The target is Competence protein J (ComJ): MNNKNIQTVDLLITHSQILLRSRDYDEKLSQWGKGNVSQGAVIHKDYVIFDPLPEDAFGANVNIKIENTFNLDENAQRCIVVPFFITDKNKLQVASATEKFDININVTNKTYSLYYEICEGDEIYYNFTLVPEKDTVTAKFLLDDPWGGKKDNPLKEGVF

The starting antibody Fv, with each chain numbered sequentially: VH: EVQLVESGGGLVQPGGSLRLSCAASGFDFIAFWIHWVRQSPGKGLEWVARIRPFNGNSRYADSVKGRFTISADTSKNTAYLQMNSLRAEDTAIYYCSRAAYFSPYVADYWGQGTLVTVSS VL: DIQMTQSPILLSASVGDRVTITCRASQDIQDFLAWYQQRTNGSPRLLIYSASKLQSGVPSRFSGSRSGTDFTLTISSLQPEDIADYYCQQDFLYPLTFGAGTKVEIK

Folding the sequences together gives this model.
């Protein structure tokens, strides 16, 4: 049974990165600078890469969802919001450095607020939640976290 | 300037223990991955272990798992390799290295190495 | 484990020669390959990452290329300071593994 608003994949995370993109792989968009390593993210318009943090190479469930409003997962340890643009809805993909999954959920808007969550239940899992954008958001942390994230601190876009 | 300085090598009998240190300077130690790689005439370069000082996450080569422990003290910018139950095959020069910012698996800086000799 | 088969083990060449060292991976590793130089009494030094990208501060006479699982390090015009051992390393999956090395010397 297809869930049009949610898809879950078992992603083999590699090279300490997990990403969501709405276009094909692009080597230039996949680069990390020293500042990106420190903030745990590389943020482009339609191509975002996050540090998965607890581990650098492991399998984890990743939930990709569309919701009308954002509700923080009760197990969330880190939460980041970024603006996210759908360049090609047929190229919505979640990926690691070494594999990808095509995501087939009911994308109806061009612009979203994307919420990234690192969650720790019985096992570590990840949420990517797309919420239709009413106002432009700035990239920022939404939680104080054990890895140096502070609520409302901004993240810098691009490679630095 | 990025620097990594290994110390603590020496001569030890089989079954013995030794603790290596890797003192780091010139970069944000907590933000970068640290690896231990050893080099011997018989086996060449062999990856041993790595740690992420940020959260202490560690991984080991199968040949050392259960015998070696990698750790980091972020207040001292220093990584350690505790080597227990040493064997003759552990004889090598041990390097610590820093992963490049573009890959956690590729080292862009290496220390000078410290020699470990395991001999009866 | 991914095996890296490096050849030749020993390479003798003259100053100014084009030098080619090869490394073969036992499985597909995409572009996840690095090349290191190690001079006598020295530590490894990164030359090439991602199969073909030149590390900052490395002379442009060094280049890397990939064809499938075959990787090549090229020195376009050998210089005396290039006398060293050269190693490839795959960075695709743990455990990280190295080639056995190539010693480059002046004949």
């Amino acid at each position: 049974m297809n869930n049009k608003n949610i898809q879950t994949v078992d992603l083999l995370i590699t090279h300490s990165q997990i990403l969501l993109r709405s276009r094909d792989y692009d080597e230039k968009l996949s680069q990390w600078g020293k500042g990106n390593v420190s903030q745990g993210a590389v943020i482009h318009k339609d191509y975002v890469i996050f540090d998965p943090l607890p581990e650098d190479a492991f399998g984890a469930n990743v939930n990709i969802k569309i919701e009308n409003t954002f509700n923080l997962d009760e197990n969330a340890q880190r939460c980041i919001v970024v603006p996210f643009f759908i360049t090609d809805k047929n190229k919505l993909q979640v990926a690691s450095a070494t594999e990808k999954f095509d995501i087939n959920i009911n994308v109806t808007n061009k612009t979203y607020s994307l919420y990234y969550e690192i969650c720790e239940g019985d096992e570590i899992y990840y949420n990517f939640t797309l919420v239709p954008e009413k106002d432009t958001v700035t990239a920022k942390f939404l939680l104080d976290d054990p890895w140096g994230g502070k609520k409302d601190n901004p993240l810098k876009e691009g490679v630095f | 300037e990025v620097q990594l300085v290994e110390s603590g090598g020496g001569l030890v009998q089989p079954g013995g223990s030794l603790r290596l240190s890797c003192a780091a300077s010139g970069f944000d130690f907590i933000a970068f991955w640290i690896h231990w790689v050893r080099q011997s005439p018989g086996k060449g370069l062999e990856w041993v272990a790595r740690i992420r000082p940020f959260n202490g996450n560690s991984r080991y080569a199968d040949s050392v798992k259960g015998r070696f422990t990698i750790s980091a003290d972020t207040s001292k910018n220093t990584a350690y390799l505790q080597m227990n139950s040493l064997r003759a095959e552990d004889t090598a020069i041990y390097y610590c290295s820093r992963a490049a910012y573009f890959s956690p698996y590729v080292a862009d800086y290496w220390g000078q190495g410290t020699l470990v000799t395991v001999s009866s | 484990d991914i095996q890296m088969t490096q050849s030749p083990i020993l390479l003798s060449a003259s100053v100014g020669d084009r030098v080619t060292i090869t490394c073969r991976a036992s499985q597909d590793i995409q572009d996840f390959l690095a090349w290191y130089q190690q001079r006598t009494n020295g530590s490894p030094r990164l030359l090439i990452y991602s199969a073909s990208k030149l590390q900052s501060g490395v002379p442009s006479r060094f280049s890397g290329s990939r064809s499938g699982t075959d990787f090549t390090l090229t020195i376009s015009s050998l210089q005396p300071e290039d006398i060293a051992d050269y190693y490839c390393q795959q960075d695709f999956l743990y455990p990280l593994t190295f080639g056995a090395g190539t010693k480059v010397e002046i004949k």

Nothing here has been assayed; all structures and effects on binding are model predictions.

Problem: Does VH A31R+N57E affect how the antibody binds?

Solution: It seems to: predicted binding weakens sharply. VH Ala31 in CDR-H1 grazes the target's Val37 and Ser38, and VH Asn57 in CDR-H2 hydrogen-bonds to its Pro54 backbone. The candidate has no reliable pose. Arginine may crowd the first site, or glutamate may repel the target's Glu55 and Asp56.

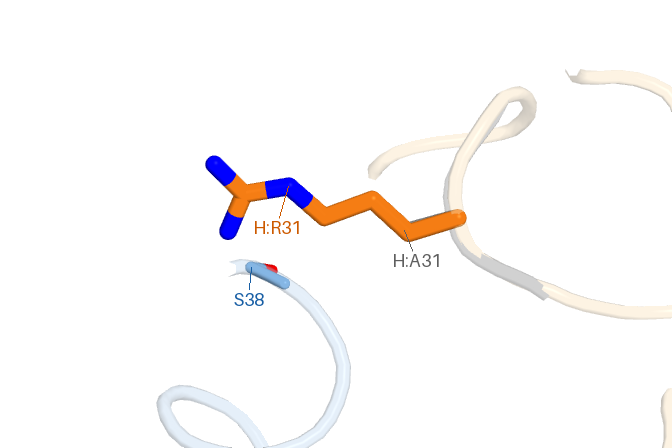
VH A31R overlaid on the earlier pose near target Ser38, with the old side chain gray, the new orange and the target blue. Dashes in these pictures mark polar contacts in a single prediction; only those that persist from model to model count as bonds in the text.

Problem: Would VH N57Q bind less well than the best design so far?

Solution: No, it is predicted to bind about as well. The longer amide keeps the bond to the target's Pro54 backbone, although VH Asn55 and Arg59 lose their bonds to its backbone. The starting design stays.

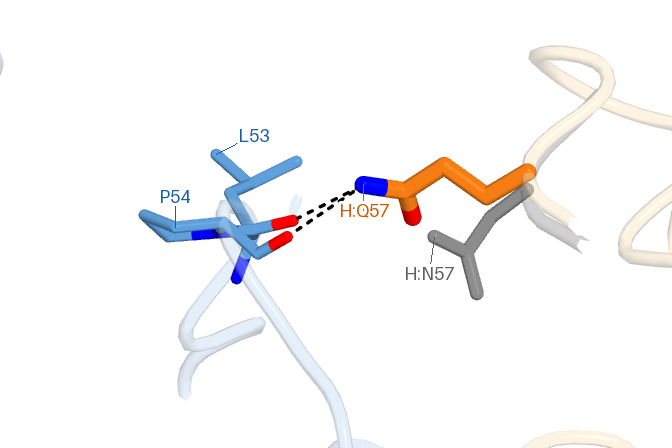
VH N57Q by target Leu53 and Pro54, with the old binder overlaid on the new pose.

Problem: If VH Y105N were built, would it beat the best design so far?

Solution: Probably not; it is predicted to fall far short. VH Tyr105 in CDR-H3 rests against the target's His15 and hydrogen-bonds to its backbone. With asparagine, no dependable pose emerges, suggesting that a small polar group cannot replace the ring's reach and surface.

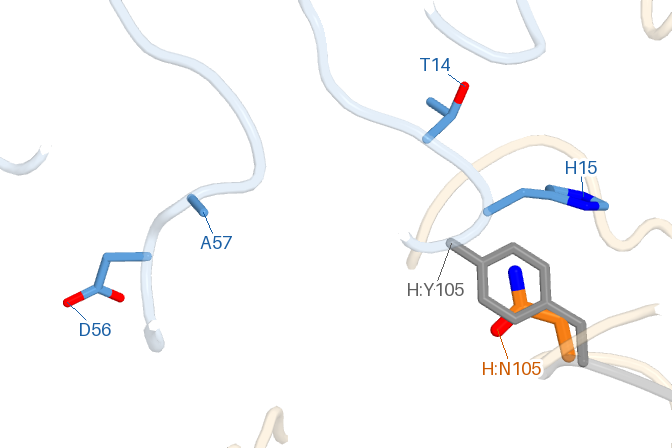
VH Y105N with target Thr14, His15, Asp56 and Ala57.

Problem: Does VH W33F+N55D change binding?

Solution: Apparently so: modelled binding weakens. VH Trp33 in CDR-H1 lies against the target's Asp56, whereas the smaller phenylalanine only brushes its Ser16. In CDR-H2, aspartate lacks the amide donor of VH Asn55 and loses the bond to the target's Leu53 backbone, which VH Arg52 picks up. Either substitution could be responsible.

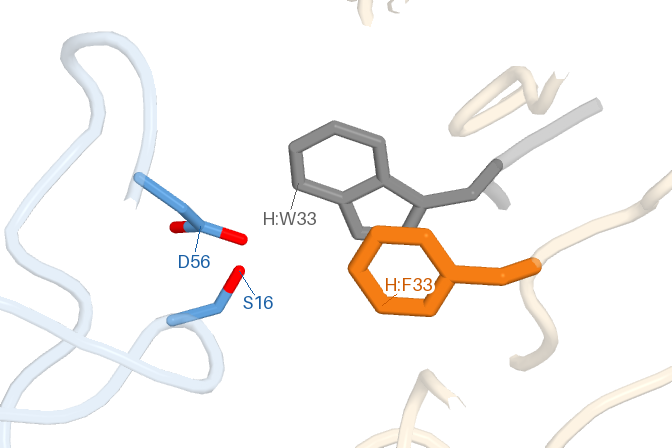
VH W33F with target Ser16 and Asp56.

Problem: Would VH R52Y+N57D bind less well than the best design so far?

Solution: Yes, far less well, by prediction. VH Arg52 in CDR-H2 forms a salt bridge with the target's Asp51, and VH Asn57 bonds to its Pro54 backbone. The candidate finds no convincing pose. Removing a positive charge and adding a negative one plausibly suits this acidic loop poorly.

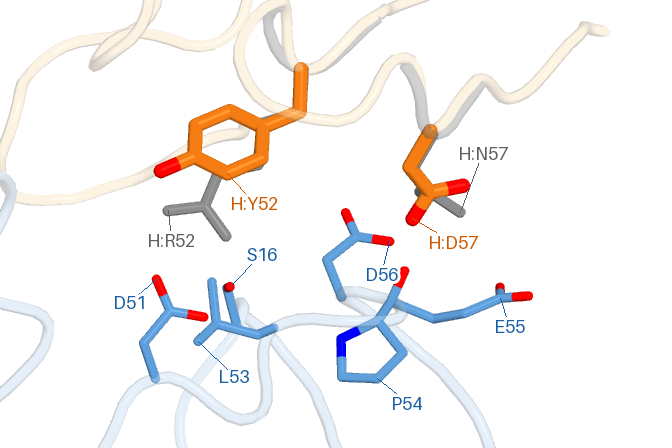
VH R52Y+N57D overlaid on the earlier pose near target Asp51, Pro54 and Asp56.

Problem: Suppose we build VH W33M with VL Y94N. Does it beat the best design so far?

Solution: Probably not; the model puts it far behind. VH Trp33 and VL Tyr94, in CDR-L3, both press on the target's Asp56; the tyrosine also hydrogen-bonds to it and touches Ala57. Without these rings the pose is uncertain, perhaps because neither replacement offers a broad, rigid face.

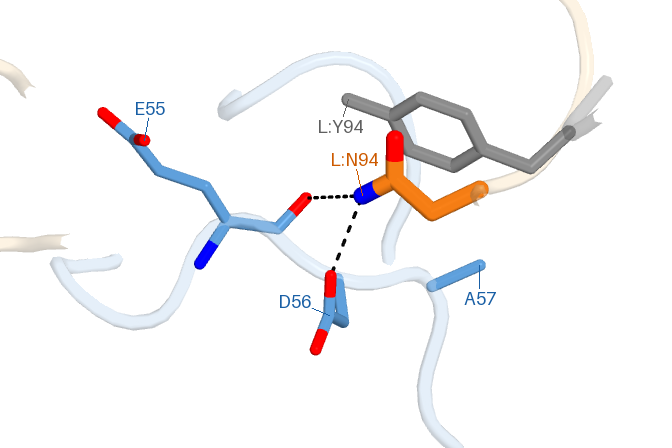
VL Y94N with target Glu55, Asp56 and Ala57.

Problem: Tell me whether VH Y105N with VL Y94R affects binding.

Solution: It seems to: expected binding drops steeply. The tyrosines that meet the target's His15 and Asp56 are both gone, and no trustworthy pose remains. Arginine might complement an aspartate, but VH Y105N is already this damaging alone, so we learn little about VL position 94.

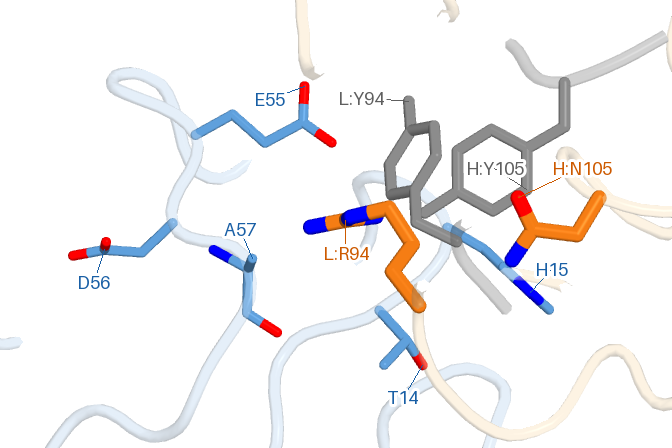
VL Y94R and VH Y105N with target His15, Asp56 and Ala57.

Problem: Would VH F102D bind less well than the best design so far?

Solution: No, it is predicted to bind better, and becomes the best design so far. VH Phe102 in CDR-H3 has no lasting contact, and aspartate only skims the target's Gln17, Ser30, Gln31 and Trp32. The gain may arise elsewhere: VH Asp28 forms a salt bridge with the target's Lys34, while VH Phe54 leaves its Leu53 and Trp147 for Ser38.

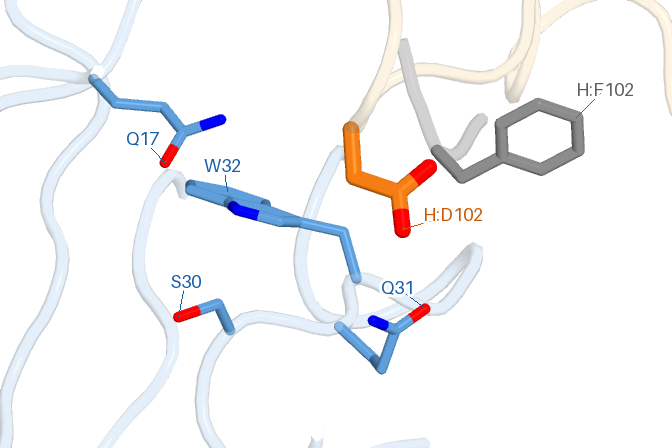
VH F102D with target Gln17, Ser30, Gln31 and Trp32.

Problem: Assuming VL Q30F+F92L were built, would it beat the best design so far?

Solution: Probably not; it is expected to trail badly. VL Gln30 in CDR-L1 hydrogen-bonds to the target's Thr98 backbone, which a phenylalanine side chain cannot do. In CDR-L3, leucine still touches that threonine, as VL Phe92 does. The lost bond is the visible suspect, but the smaller leucine may also contribute.

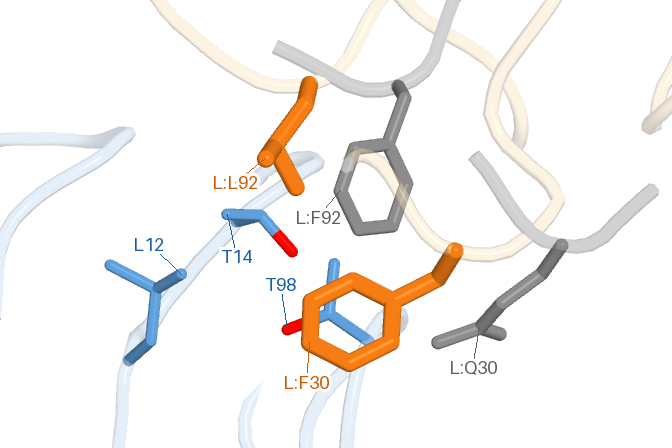
VL Q30F+F92L with target Leu12, Thr14 and Thr98.

Problem: Does VH R52K+N57Q make a difference to binding?

Solution: It seems to: predicted binding improves, and both substitutions are kept. Like arginine, VH Lys52 hydrogen-bonds to the target's Ser16 and pairs with its Asp51. At VH position 57, the bond moves from the target's Pro54 backbone to that of Leu53. The VH Asp28 salt bridge disappears. N57Q alone made little difference earlier, but on another background, so we cannot credit lysine alone.

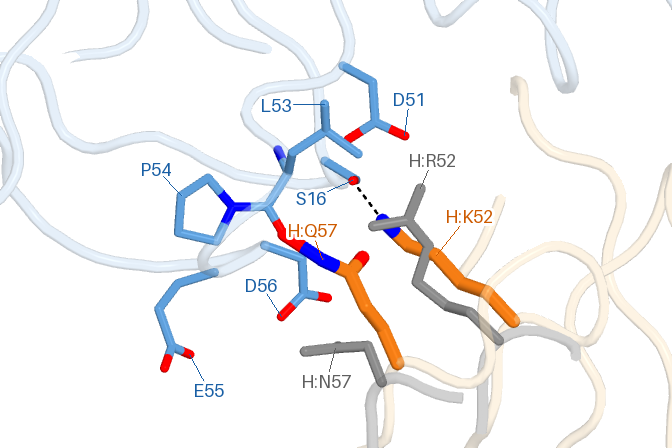
VH R52K+N57Q with target Ser16, Asp51, Leu53 and Pro54.

Problem: Would VH D102F bind less well than the best design so far?

Solution: No, about as well, according to the model. VH Asp102 now sits against the target's Gln31. The restored phenylalanine also reaches its Glu27 and Ser30, and makes a backbone hydrogen bond to its Gln17. These added contacts bring no clear advantage, so aspartate stays.

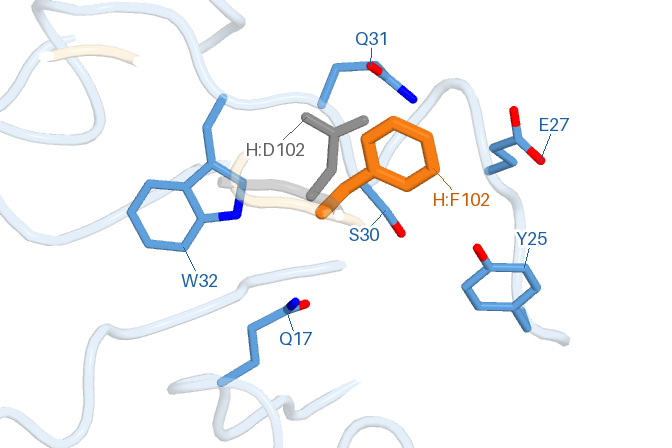
VH D102F with target Gln17, Glu27, Ser30 and Gln31.

Problem: If we built VH W33F+D102F, would it outdo the best design so far?

Solution: Probably not; its predicted binding is far weaker. VH Phe102 meets the target's Ser30, Gln31 and Trp32. But where VH Trp33 spans the target's Ser16 and Asp56, phenylalanine merely grazes Ser16, and VL Tyr94 loses hold of the target's Asp56 and Ala57. Since D102F alone is neutral, W33F is implicated; the larger ring probably supports this whole patch.

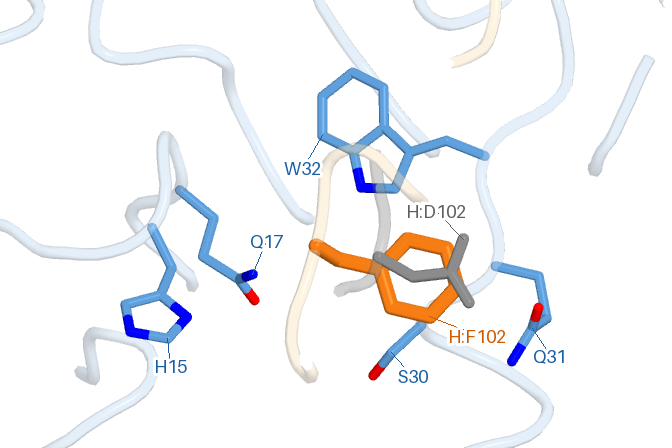
VH D102F with target Ser30, Gln31 and Trp32.

Problem: Does VH R59G with VL F92W affect binding?

Solution: Apparently so: computed binding is much weaker. VH Arg59 in CDR-H2 forms a salt bridge with the target's Asp56 and bonds to its Ala57 backbone, while VL Phe92 leans on its Thr98. The candidate cannot be placed with confidence. Glycine removes a well-matched charge, and tryptophan may be too bulky.

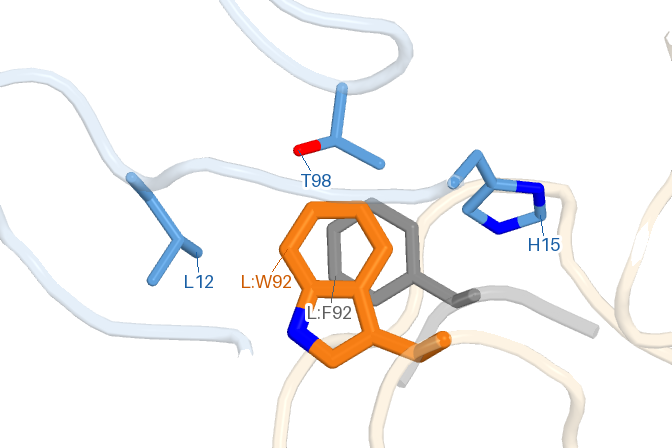
VL F92W with target Leu12, His15 and Thr98.

Problem: Would VH D102F+S103K bind less well than the best design so far?

Solution: No, the model expects it to bind better, and both substitutions carry forward. VH Phe102 again touches the target's Glu27, Ser30 and Gln31 and bonds to its Gln17. Because D102F alone is neutral, S103K appears to make the difference, yet neither serine nor lysine at this CDR-H3 position steadily contacts the target. The effect may be indirect: VH Tyr101 and VL Phe92 gain backbone bonds to the target's Gln17 and His15, respectively, and VL Tyr49 settles against its Glu27.

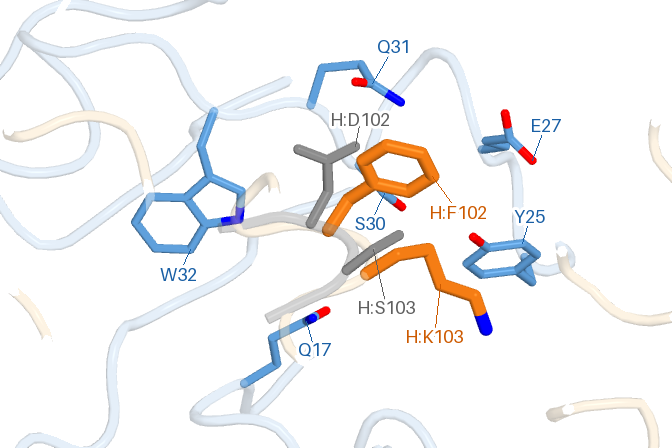
VH D102F+S103K with target Gln17, Glu27, Ser30 and Gln31.

Problem: Assuming VH A31D were built, would it beat the best design so far?

Solution: Probably not; it is predicted to fall well short. Like alanine, aspartate lies against the target's Lys34, but the new salt bridge to that lysine comes from VH Asp28. Meanwhile VH Ile30 loses contact with it, and VH Tyr101 and Phe102 lose their bonds to the target's Gln17. A larger, charged residue may unsettle the fit.

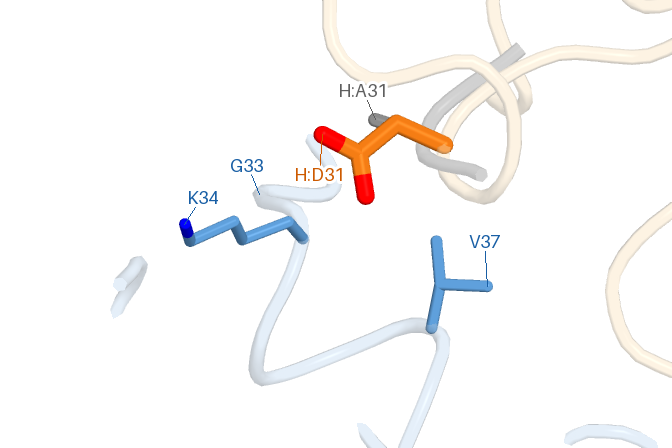
VH A31D with target Gly33, Lys34 and Val37.

Problem: Tell me whether VH I30W+F54V alters binding.

Solution: It seems to: modelled binding weakens greatly. In CDR-H1, tryptophan keeps the contact of VH Ile30 with the target's Lys34 and adds its Ser38. In CDR-H2, VH Phe54 covers the target's Val37 and Ser38, whereas valine scarcely reaches Val37. The VH Asp28 salt bridge appears, but both bonds to the target's Gln17 vanish. Added bulk, lost coverage or both could be responsible.

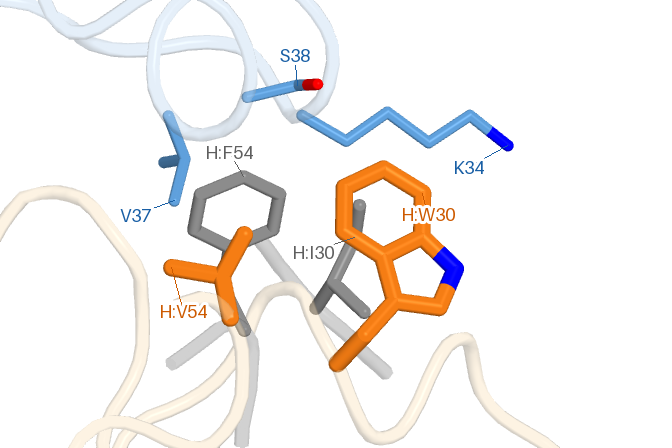
VH I30W+F54V with target Lys34, Val37 and Ser38.

The best design overall carries VH R52K+N57Q+S103K, with VH Phe102 restored. It has a confidently modelled interface and is predicted to bind far better than the start.

Its sequence is: VH: EVQLVESGGGLVQPGGSLRLSCAASGFDFIAFWIHWVRQSPGKGLEWVARIKPFNGQSRYADSVKGRFTISADTSKNTAYLQMNSLRAEDTAIYYCSRAAYFKPYVADYWGQGTLVTVSS VL: DIQMTQSPILLSASVGDRVTITCRASQDIQDFLAWYQQRTNGSPRLLIYSASKLQSGVPSRFSGSRSGTDFTLTISSLQPEDIADYYCQQDFLYPLTFGAGTKVEIK

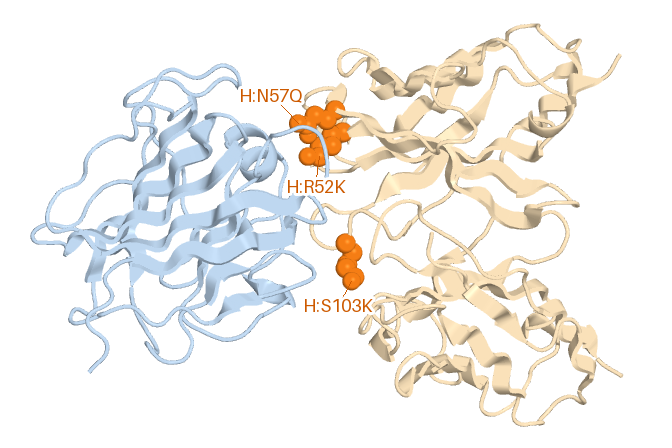
The final complex, with the target pale blue, the antibody pale orange and side chains that differ from the start as orange spheres.

So what does ComJ want from a binder? Along its acidic loop, the predictions favor positive charges, with VH Lys52 at Asp51 and VH Arg59 at Asp56, and a neutral amide at VH position 57 to bond with the backbone. Around the target's His15, Ser16 and Thr98 they favor rings: VH Trp33, Pro104 and Tyr105, and VL Phe32 and Phe92. The evidence is clearest for VH Trp33 and Tyr105.

The predictions also favor lysine at VH position 103 alongside Phe102, a pairing that comes with backbone bonds from VH Tyr101 and Phe102 to the target's Gln17. At the edges, VL Gln30 bonds to the target's Thr98, VL Tyr49 and Lys53 hold its Glu27, a small VH Ala31 meets its Lys34, and VH Phe54 covers its Val37 and Ser38.

They argue against shrinking VH Trp33 or Tyr105, or putting aspartate at VH position 31. Less certainly, since these substitutions come only in pairs, they disfavor acids at VH positions 55 and 57, removing the charges at VH positions 52 and 59, and replacing VH Phe54 or VL Gln30. An extra salt bridge to the target's Lys34 does not by itself signal better predicted binding.